Engineer: The target is a bacterial ferritin-like domain-containing protein: MPESKTLHELFVDELKDAYDAEKQLVKALRKMSSSATHPDLSDAFATHLEETNGQVAILEEVFEILDMRPRGKHCPGIAGIIEEGNEAMEEIEKSPVLDAALCGGGKRAEHYEIAAYTTLVAMANQLGLSDASERLQAILDQEIATDAKLDVLAEALLPLAAAEGGEEEGEDDEEEQEDEEEAAPAPKKSAAKKATAKKSSKR

The starting binder is a nanobody, numbered sequentially along its chain: QVQLVESGGGLVQPRGSLRLSCAASGFTFDPFMMSWYRQAPGKEREMVSTILIRIDKTNYSDSVKGRFTISRDNAKNTVYLHMNSLKPEDTAVYYCNAASRSSDPWGQGTQVTVSS

Predicted complex (target, then binder):
């Protein structure tokens, strides 16, 4: 039977869901970092792992603001996204193609989190919980930045994955692929260390 | 066109102190996080400290906790790294980094040398 809930109760439930999601992602990012073959992708996952640990700590502060013990509620949404990443790692040997799959899966995870934190910020604002809202916004800012960095990584990873799958006897002539046109306006290649990945074309 | 300029590096004795500064300049610069990294010769660059601007939340690597303090001056778009109880292993080039939604600029670095 459905139950009546207040907005505050919904906010707490969604906060518990986000807390569990971050804890699941800490574990998943560790696996993705060790499975990635491109060093910029592996570094991006490792960096985001540290950011995610920081986000867990920020969420614990939000629980403290609410005078509650930190407690998660199983997040089926992120669990499904993580499972798709696990399937990619089981089905695809380490390769540029796996890297592309991991990058796409990370992109899906970031969009899930952006939607979740956008909603949490809006609920906190409506409830007048300004200290909680500021903390949730700080997390949201990090996720938005990571999402943008995934686009940069995908631009580098997808051509490598396409060449891998189409590897023929002859070498493509390399004279055309060495220029990363994207390199000019961005920080040096080190900026592509922000993590993400996953693309299974799973529905 | 955001620029980050580090300053305050130099030669210091063990157990000494230094304050590094990172000044940001440029239009429409609104970072959500500023960071200090360092790179010693022959080693990979590592995070030293971060600050999330919106909530003034700081974080430190284990190797510098209790000895280093990150702070900022909002009015001057400047971030500081107060380094105390310096050790020879703190010798490195220190880099400032700022993260915003669309860019992630780095400074050119400032050398810190802790002589034995």
């Amino acid at each position: 039977m459905p139950e009546s809930k207040t907005l505050h109760e919904l906010f707490v439930d969604e906060l518990k869901d986000a807390y569990d999601a971050e804890k699941q992602l800490v574990k998943a990012l560790r696996k993705m970092s060790s499975s990635a073959t491109h060093p910029d992708l592996s570094d991006a996952f490792a960096t985001h792992l540290e950011e995610t640990n920081g986000q867990v700590a920020i969420l614990e502060e939000v629980f403290e603001i609410l005078d509650m013990r930190p407690r998660g509620k199983h997040c089926p949404g992120i669990a499904g996204i993580i499972e798709e990443g696990n399937e990619a790692m089981e089905e695809i040997e380490k390769s540029p193609v796996l890297d592309a799959a991991l990058c796409g899966g990370g992109k899906r995870a970031e969009h899930y989190e952006i939607a979740a934190y956008t909603t949490l910020v809006a609920m906190a604002n409506q409830l007048g919980l300004s200290d909680a809202s500021e903390r949730l916004q700080a997390i949201l800012d990090q996720e938005i930045a990571t999402d943008a960095k995934l686009d940069v990584l995908a631009e580098a990873l997808l051509p490598l994955a396409a060449a891998e799958g189409g590897e023929e006897e002859g070498e493509d002539d390399e004279e055309e692929q060495e220029d990363e046109e994207e390199a000019a306006p961005a920080p040096k290649k080190s900026a592509a260390k922000k993590a993400t990945a996953k693309k299974s074309s799973k529905r | 066109q955001v620029q980050l300029v580090e300053s305050g590096g130099g030669l210091v004795q063990p157990r000494g102190s230094l304050r590094l500064s990172c000044a940001a300049s440029g239009f429409t610069f609104d970072p959500f996080m500023m960071s200090w990294y360092r790179q010693a010769p022959g080693k990979e660059r590592e995070m030293v400290s971060t600050i999330l601007i919106r909530i003034d939340k700081t974080n430190y690597s284990d190797s510098v906790k209790g000895r280093f303090t990150i702070s900022r001056d909002n009015a001057k778009n400047t971030v500081y790294l107060h380094m105390n109880s310096l050790k020879p292993e703190d010798t490195a080039v220190y880099y400032c980094n700022a993260a915003s939604r669309s860019s992630d600029p780095w400074g050119q670095g400032t050398q810190v040398t802790v002589s034995s």

Where do they meet?

Analyst: On a helical face of the target rich in acidic residues. In the binder's CDR2, Arg54 forms salt bridges with target Glu134 and Asp141, and Lys57 with Glu61. In CDR3, Arg101 pairs with target Asp141, and Asp104 with Lys149. The binder's Phe32, Leu52 and Ile55 supply nonpolar packing. All structures and binding changes here are computed, not measured.

Engineer: Is the R54N variant predicted to be a stronger binder than the starting design?

Analyst: No, far weaker. Arg54 pairs with two target carboxylates and lies against Gln137. Asparagine is short and neutral, so it probably cannot replace those links, and no reliable pose emerges.

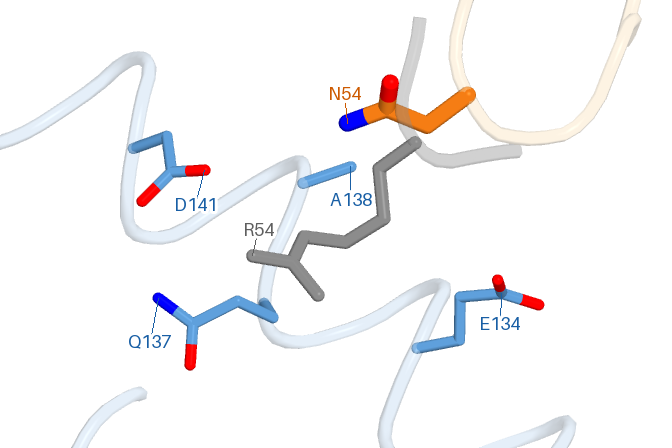
R54N beside target Glu134, Gln137 and Asp141, with the old side chain gray, the new one orange and target residues blue. Each close-up shows one of several predicted models, with close polar atoms joined by dashes; the discussion ignores those that don't recur across predictions.

Engineer: Does F29D, in CDR1, reduce predicted binding?

Analyst: No, it increases it, and this becomes the working design. Neither phenylalanine nor aspartate makes steady contact with the target here, so the contacts don't explain the gain.

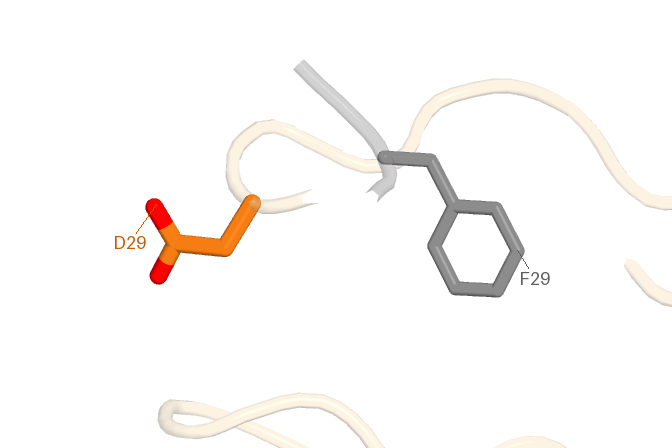
F29D, with the old binder laid onto the new pose and no target residue close enough to draw.

Engineer: Do F32S, L52N and R101A together strengthen the binder's modelled hold?

Analyst: No, it gets much weaker, with no dependable pose. Phe32 rests on target Asp141, Gln142 and Ala145, Leu52 on Gln142, and Arg101 on Ile144 beside its salt bridge. Smaller or more polar replacements plausibly strip away much of that, but no single edit can be blamed.

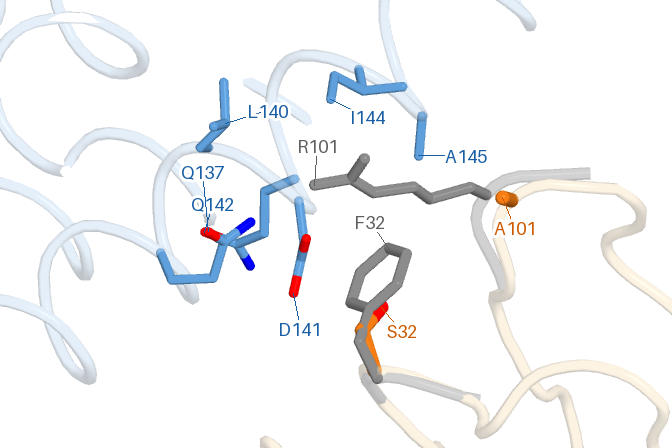
F32S and R101A on the earlier pose, near target Asp141, Gln142, Ile144 and Ala145.

Engineer: Is R54E bad news for predicted binding?

Analyst: Yes, it suffers badly, and the binder finds no settled position. Glutamate would put a negative charge where arginine bridges target Glu134 and Asp141, likely turning attraction into repulsion.

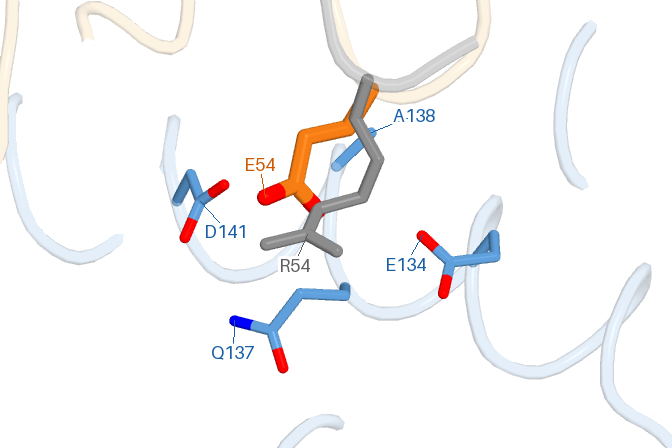
R54E on the earlier pose, near target Glu134, Gln137 and Asp141.

Engineer: Is the variant with L52F, I55T and R101K expected to bind more strongly than the working design?

Analyst: No, far more weakly, without a trustworthy pose. Ile55 nestles among target Ile58, Glu134, Arg135 and Ala138, where threonine offers less nonpolar surface. Phenylalanine adds bulk by target Gln142, and lysine shortens the reach toward Asp141. Any of these could contribute.

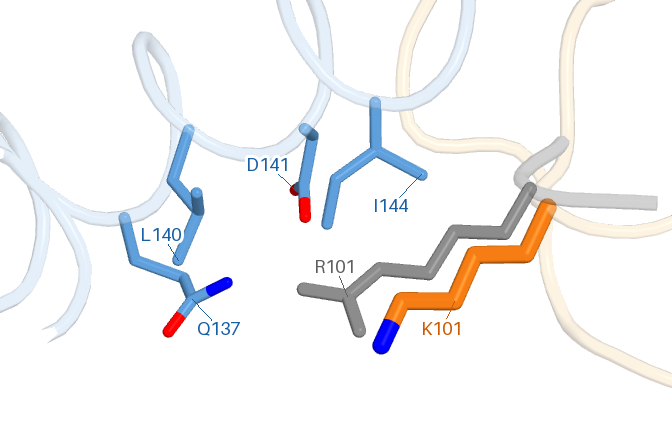
R101K on the earlier pose, near target Gln137, Asp141 and Ile144.

Engineer: Does R54G reduce computed binding?

Analyst: Yes, sharply, and the pose is unresolved. Glycine has no side chain to pair with target Glu134 and Asp141 or to cover Gln137, and it may also loosen CDR2.

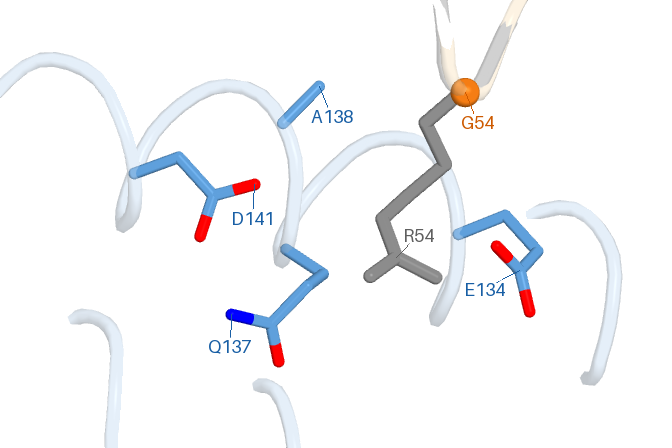
R54G on the earlier pose, near target Glu134, Gln137 and Asp141.

Engineer: Does R54K strengthen the predicted grip?

Analyst: No, it weakens greatly, again with no reliable pose. Lysine keeps the positive charge, so charge alone seems insufficient. Arginine's longer reach and broad guanidinium group, able to donate several hydrogen bonds, may be what target Glu134 and Asp141 require.

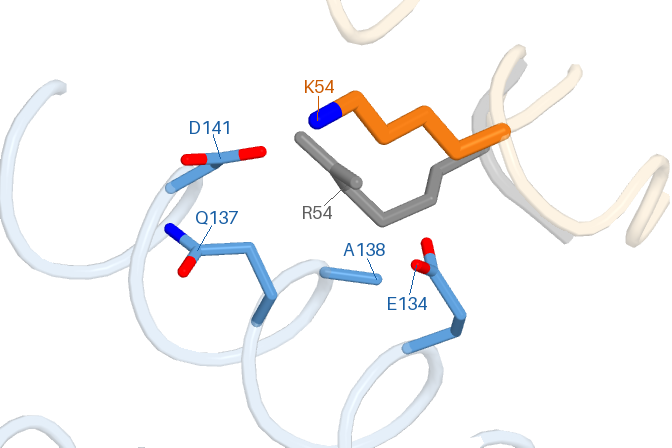
R54K on the earlier pose, near target Glu134, Gln137 and Asp141.

Engineer: Is F32R bad news in the predictions?

Analyst: Yes, binding suffers heavily, and no convincing complex forms. Target Asp141 is nearby, but Phe32 packs against it, Gln142 and Ala145 without needing a charge. That spot appears to favor a nonpolar side chain.

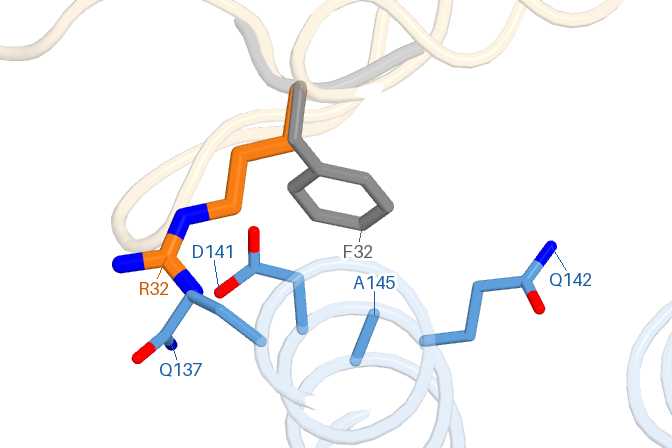
F32R on the earlier pose, near target Asp141, Gln142 and Ala145.

Engineer: Do K57Y, A99L and D104N make a stronger predicted binder?

Analyst: No, a weaker one. Tyr57 lies against target Gly54 and Ile58 but gives up the Glu61 salt bridge. Leu99 in CDR3 gains contact with target Ala145, while Asn104 loses what was by now a faint touch on Lys149. The pose shifts, and binder Phe32 and Arg101 come off Gln142 and Ile144 respectively. The new packing apparently fails to cover the losses.

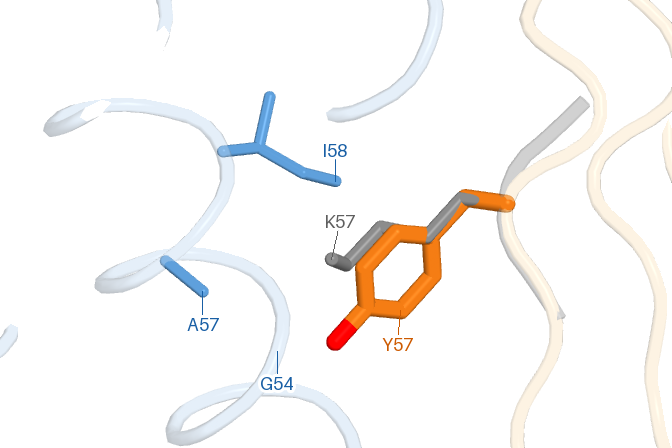
K57Y near target Gly54, Ala57 and Ile58, with the old binder laid onto the new pose.

Engineer: Does R101V reduce modelled binding?

Analyst: Yes, severely, leaving no dependable pose. Valine is nonpolar, but it cannot pair with target Asp141 and is probably too short to reach Ile144 as arginine does.

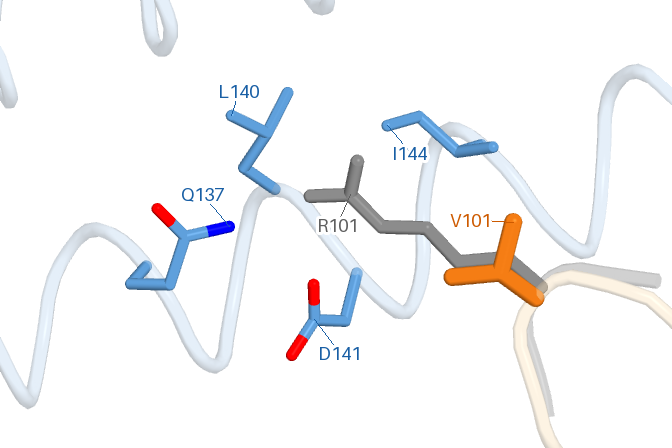
R101V on the earlier pose, near target Asp141 and Ile144.

Engineer: Do R54E, K57M and R101K strengthen the expected hold?

Analyst: No, it gets far weaker, and the placement is uncertain. All three positions form salt bridges to target acids, and the edits reverse one charge, remove another and reshape the third. R54E is very damaging alone, so this says little about the other two.

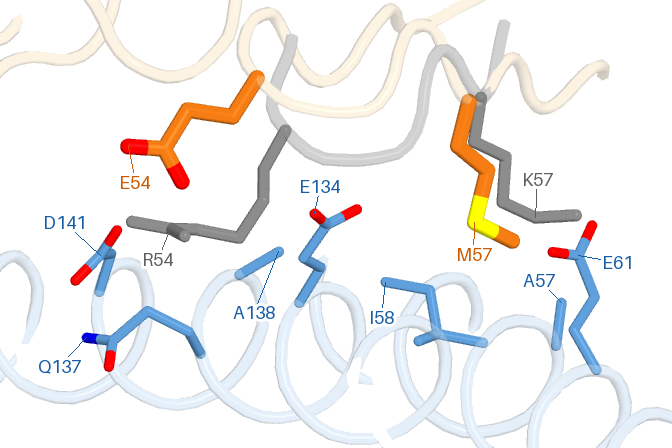
R54E and K57M near target Ile58, Glu61, Glu134 and Asp141.

Engineer: Are K57Y, S102T and S103G bad news for computed binding?

Analyst: No, they are about neutral, and the working design stays. Tyr57 trades the salt bridge with target Glu61 for packing across Gly54, Ala57 and Ile58. CDR3 positions 102 and 103 make no steady contact before or after, and Arg101 slips off target Ile144. The Glu61 bridge therefore looks replaceable.

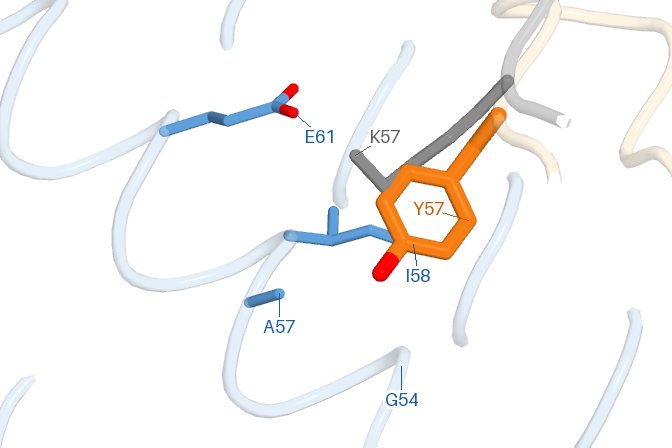
K57Y near target Gly54, Ala57, Ile58 and Glu61.

Engineer: Is the I55R variant a stronger binder in the modelling?

Analyst: No, much weaker, with no credible pose. Isoleucine fits against target Ile58, Ala138 and the side chains of Glu134 and Arg135. Arginine may be too long for that space, and would bring its charge near Arg135.

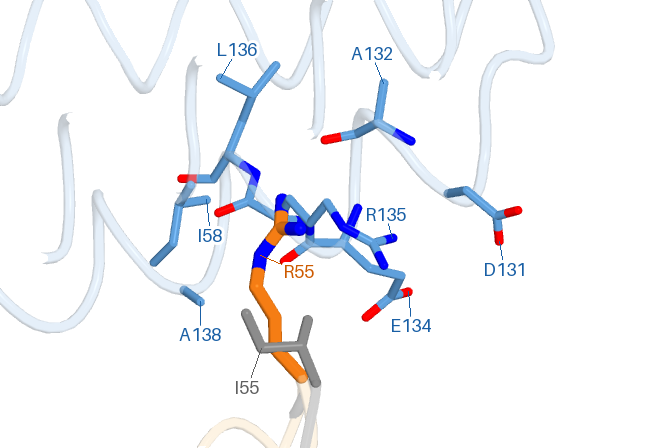
I55R on the earlier pose, near target Ile58, Glu134, Arg135 and Ala138.

Engineer: Do D29F, D56G and D104N reduce predicted binding?

Analyst: Yes, greatly, and the pose is no longer reliable. Asp29 and CDR2's Asp56 have no steady target contact, and Asp104 only grazes target Lys149, so contacts explain little. D29F undoes the earlier gain and glycine may loosen the loop, but the effects can't be separated.

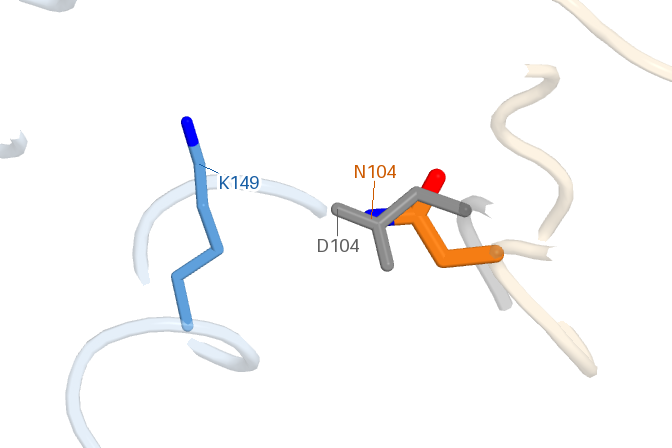
D104N near target Lys149.

Engineer: Do M33Y, L52F and D104N strengthen the modelled hold?

Analyst: Yes, they strengthen it, and all three enter the working design. In CDR1, Met33 only brushes target Glu51 and Gln142, whereas Tyr33 hydrogen-bonds to Glu51 and packs on Gln142 and Ala145. Phe52 keeps leucine's contact with target Gln142 and adds Ile58 and Ala138. Asn104 settles against Lys149.

The pose shifts too. Framework Arg45 gains a salt bridge with target Asp43, and Met47 a backbone hydrogen bond with Glu50, while Arg54 leaves Glu134 and Phe32 leaves Gln142. The aromatic rings plausibly fill the interface better, but credit belongs to the set. L52F and D104N also appear in losing combinations, which shows how little those reveal about one edit.

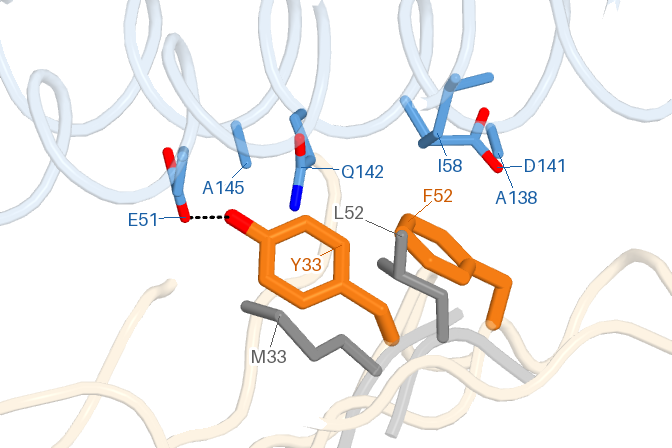
M33Y and L52F near target Glu51, Ile58, Ala138, Gln142 and Ala145.

Engineer: Is R101Y bad news for expected binding?

Analyst: Yes, it suffers badly, with no settled pose. Arg101 now only skims target Ile144 and Ala148, so its contacts don't account for the size of the loss. Its positive charge near an acidic surface may still matter, which would also fit the valine result.

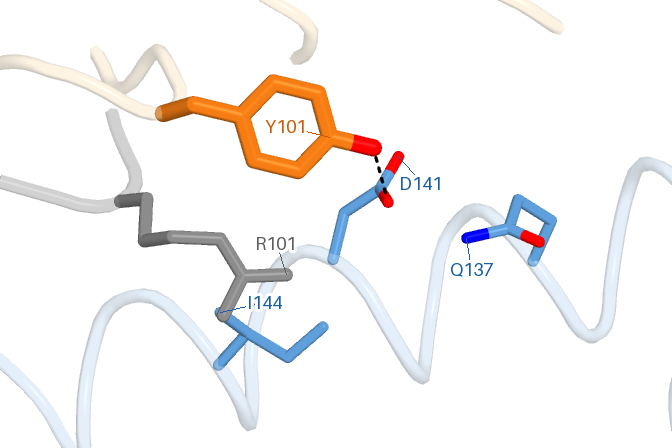
R101Y near target Gln137, Asp141 and Ile144.

Engineer: Is the F32L variant a stronger predicted binder than the working design?

Analyst: Yes, stronger, and the edit is carried forward. Phe32 touches target Asp141 and Ile144 in this pose, while Leu32 keeps only Asp141. However, binder Arg101 now packs on Ile144, and Tyr33 adds packing on Glu51. A smaller side chain that stays nonpolar may let its neighbors seat better.

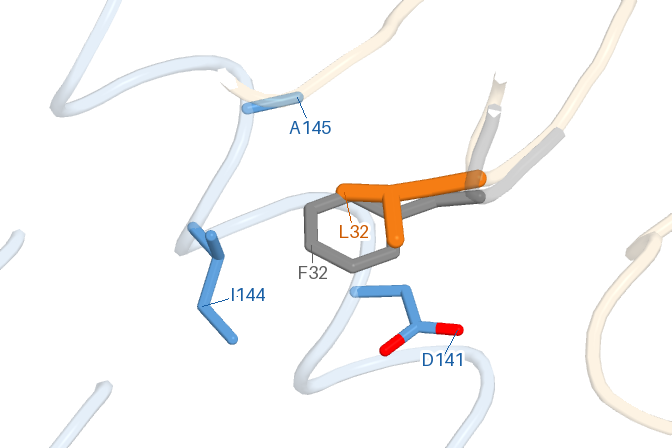
F32L near target Asp141, Ile144 and Ala145.

Engineer: Does Y33E reduce computed binding?

Analyst: Yes, by a lot. Tyr33 hydrogen-bonds to target Glu51 and packs against it, Asp141, Gln142 and Ala145. Glutamate gains a hydrogen bond to Gln142, but loses that packing and likely repels Glu51. The pose shifts, and despite some new packing elsewhere, framework Arg45 and Met47 lose their hydrogen bonds to target Thr47 and Glu50.

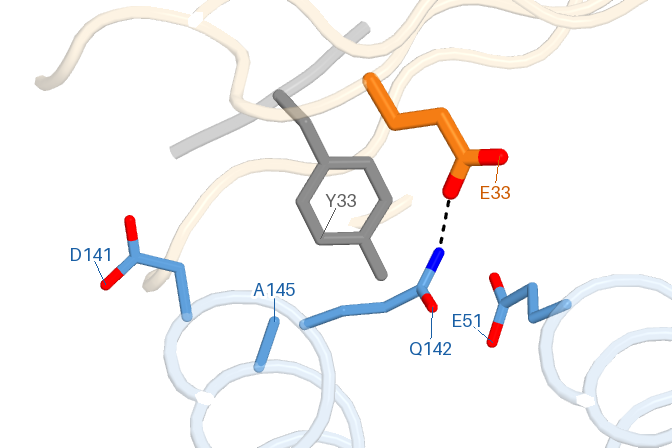
Y33E near target Glu51, Asp141, Gln142 and Ala145.

Engineer: Which design comes out best overall?

Analyst: The one carrying F29D, F32L, M33Y, L52F and D104N. It is predicted to bind far better than the start, with a confidently modelled interface: QVQLVESGGGLVQPRGSLRLSCAASGFTDDPLYMSWYRQAPGKEREMVSTIFIRIDKTNYSDSVKGRFTISRDNAKNTVYLHMNSLKPEDTAVYYCNAASRSSNPWGQGTQVTVSS

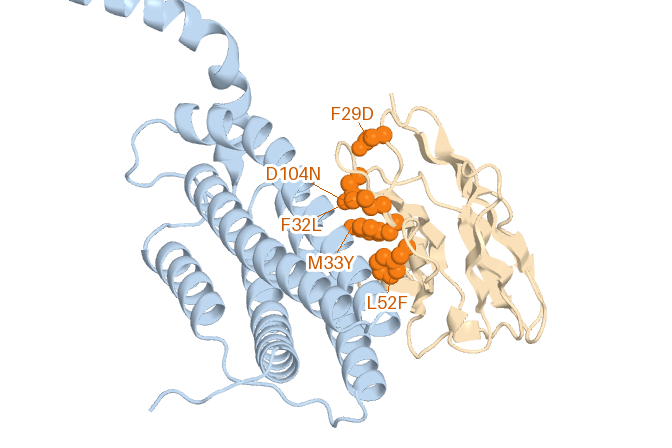
The whole final complex, with the target pale blue, the binder pale orange and side chains that differ from the start as orange spheres.

Engineer: What does this target want from a binder?

Analyst: The predictions favor nonpolar and aromatic packing flanked by arginines. Binder Tyr33 suits target Glu51 and the surface around Gln142 and Ala145, while Phe52 and Ile55 cover the patch around Ile58 and Ala138. At position 32, leucine beats phenylalanine in the later pose. Arg54 pairs with target Asp141 and Arg101 rests on Ile144, and no tested replacement of either is tolerated.

The framework extends the interface, with Arg45 reaching target Asp43 and Thr47, and Tyr37 and Met47 meeting Glu50. Position 57 seems more permissive, and Asp29 helps without an evident contact. The predictions argue against acidic side chains at 33 or 54, arginine at 32 or 55, and treating lysine as a substitute for Arg54.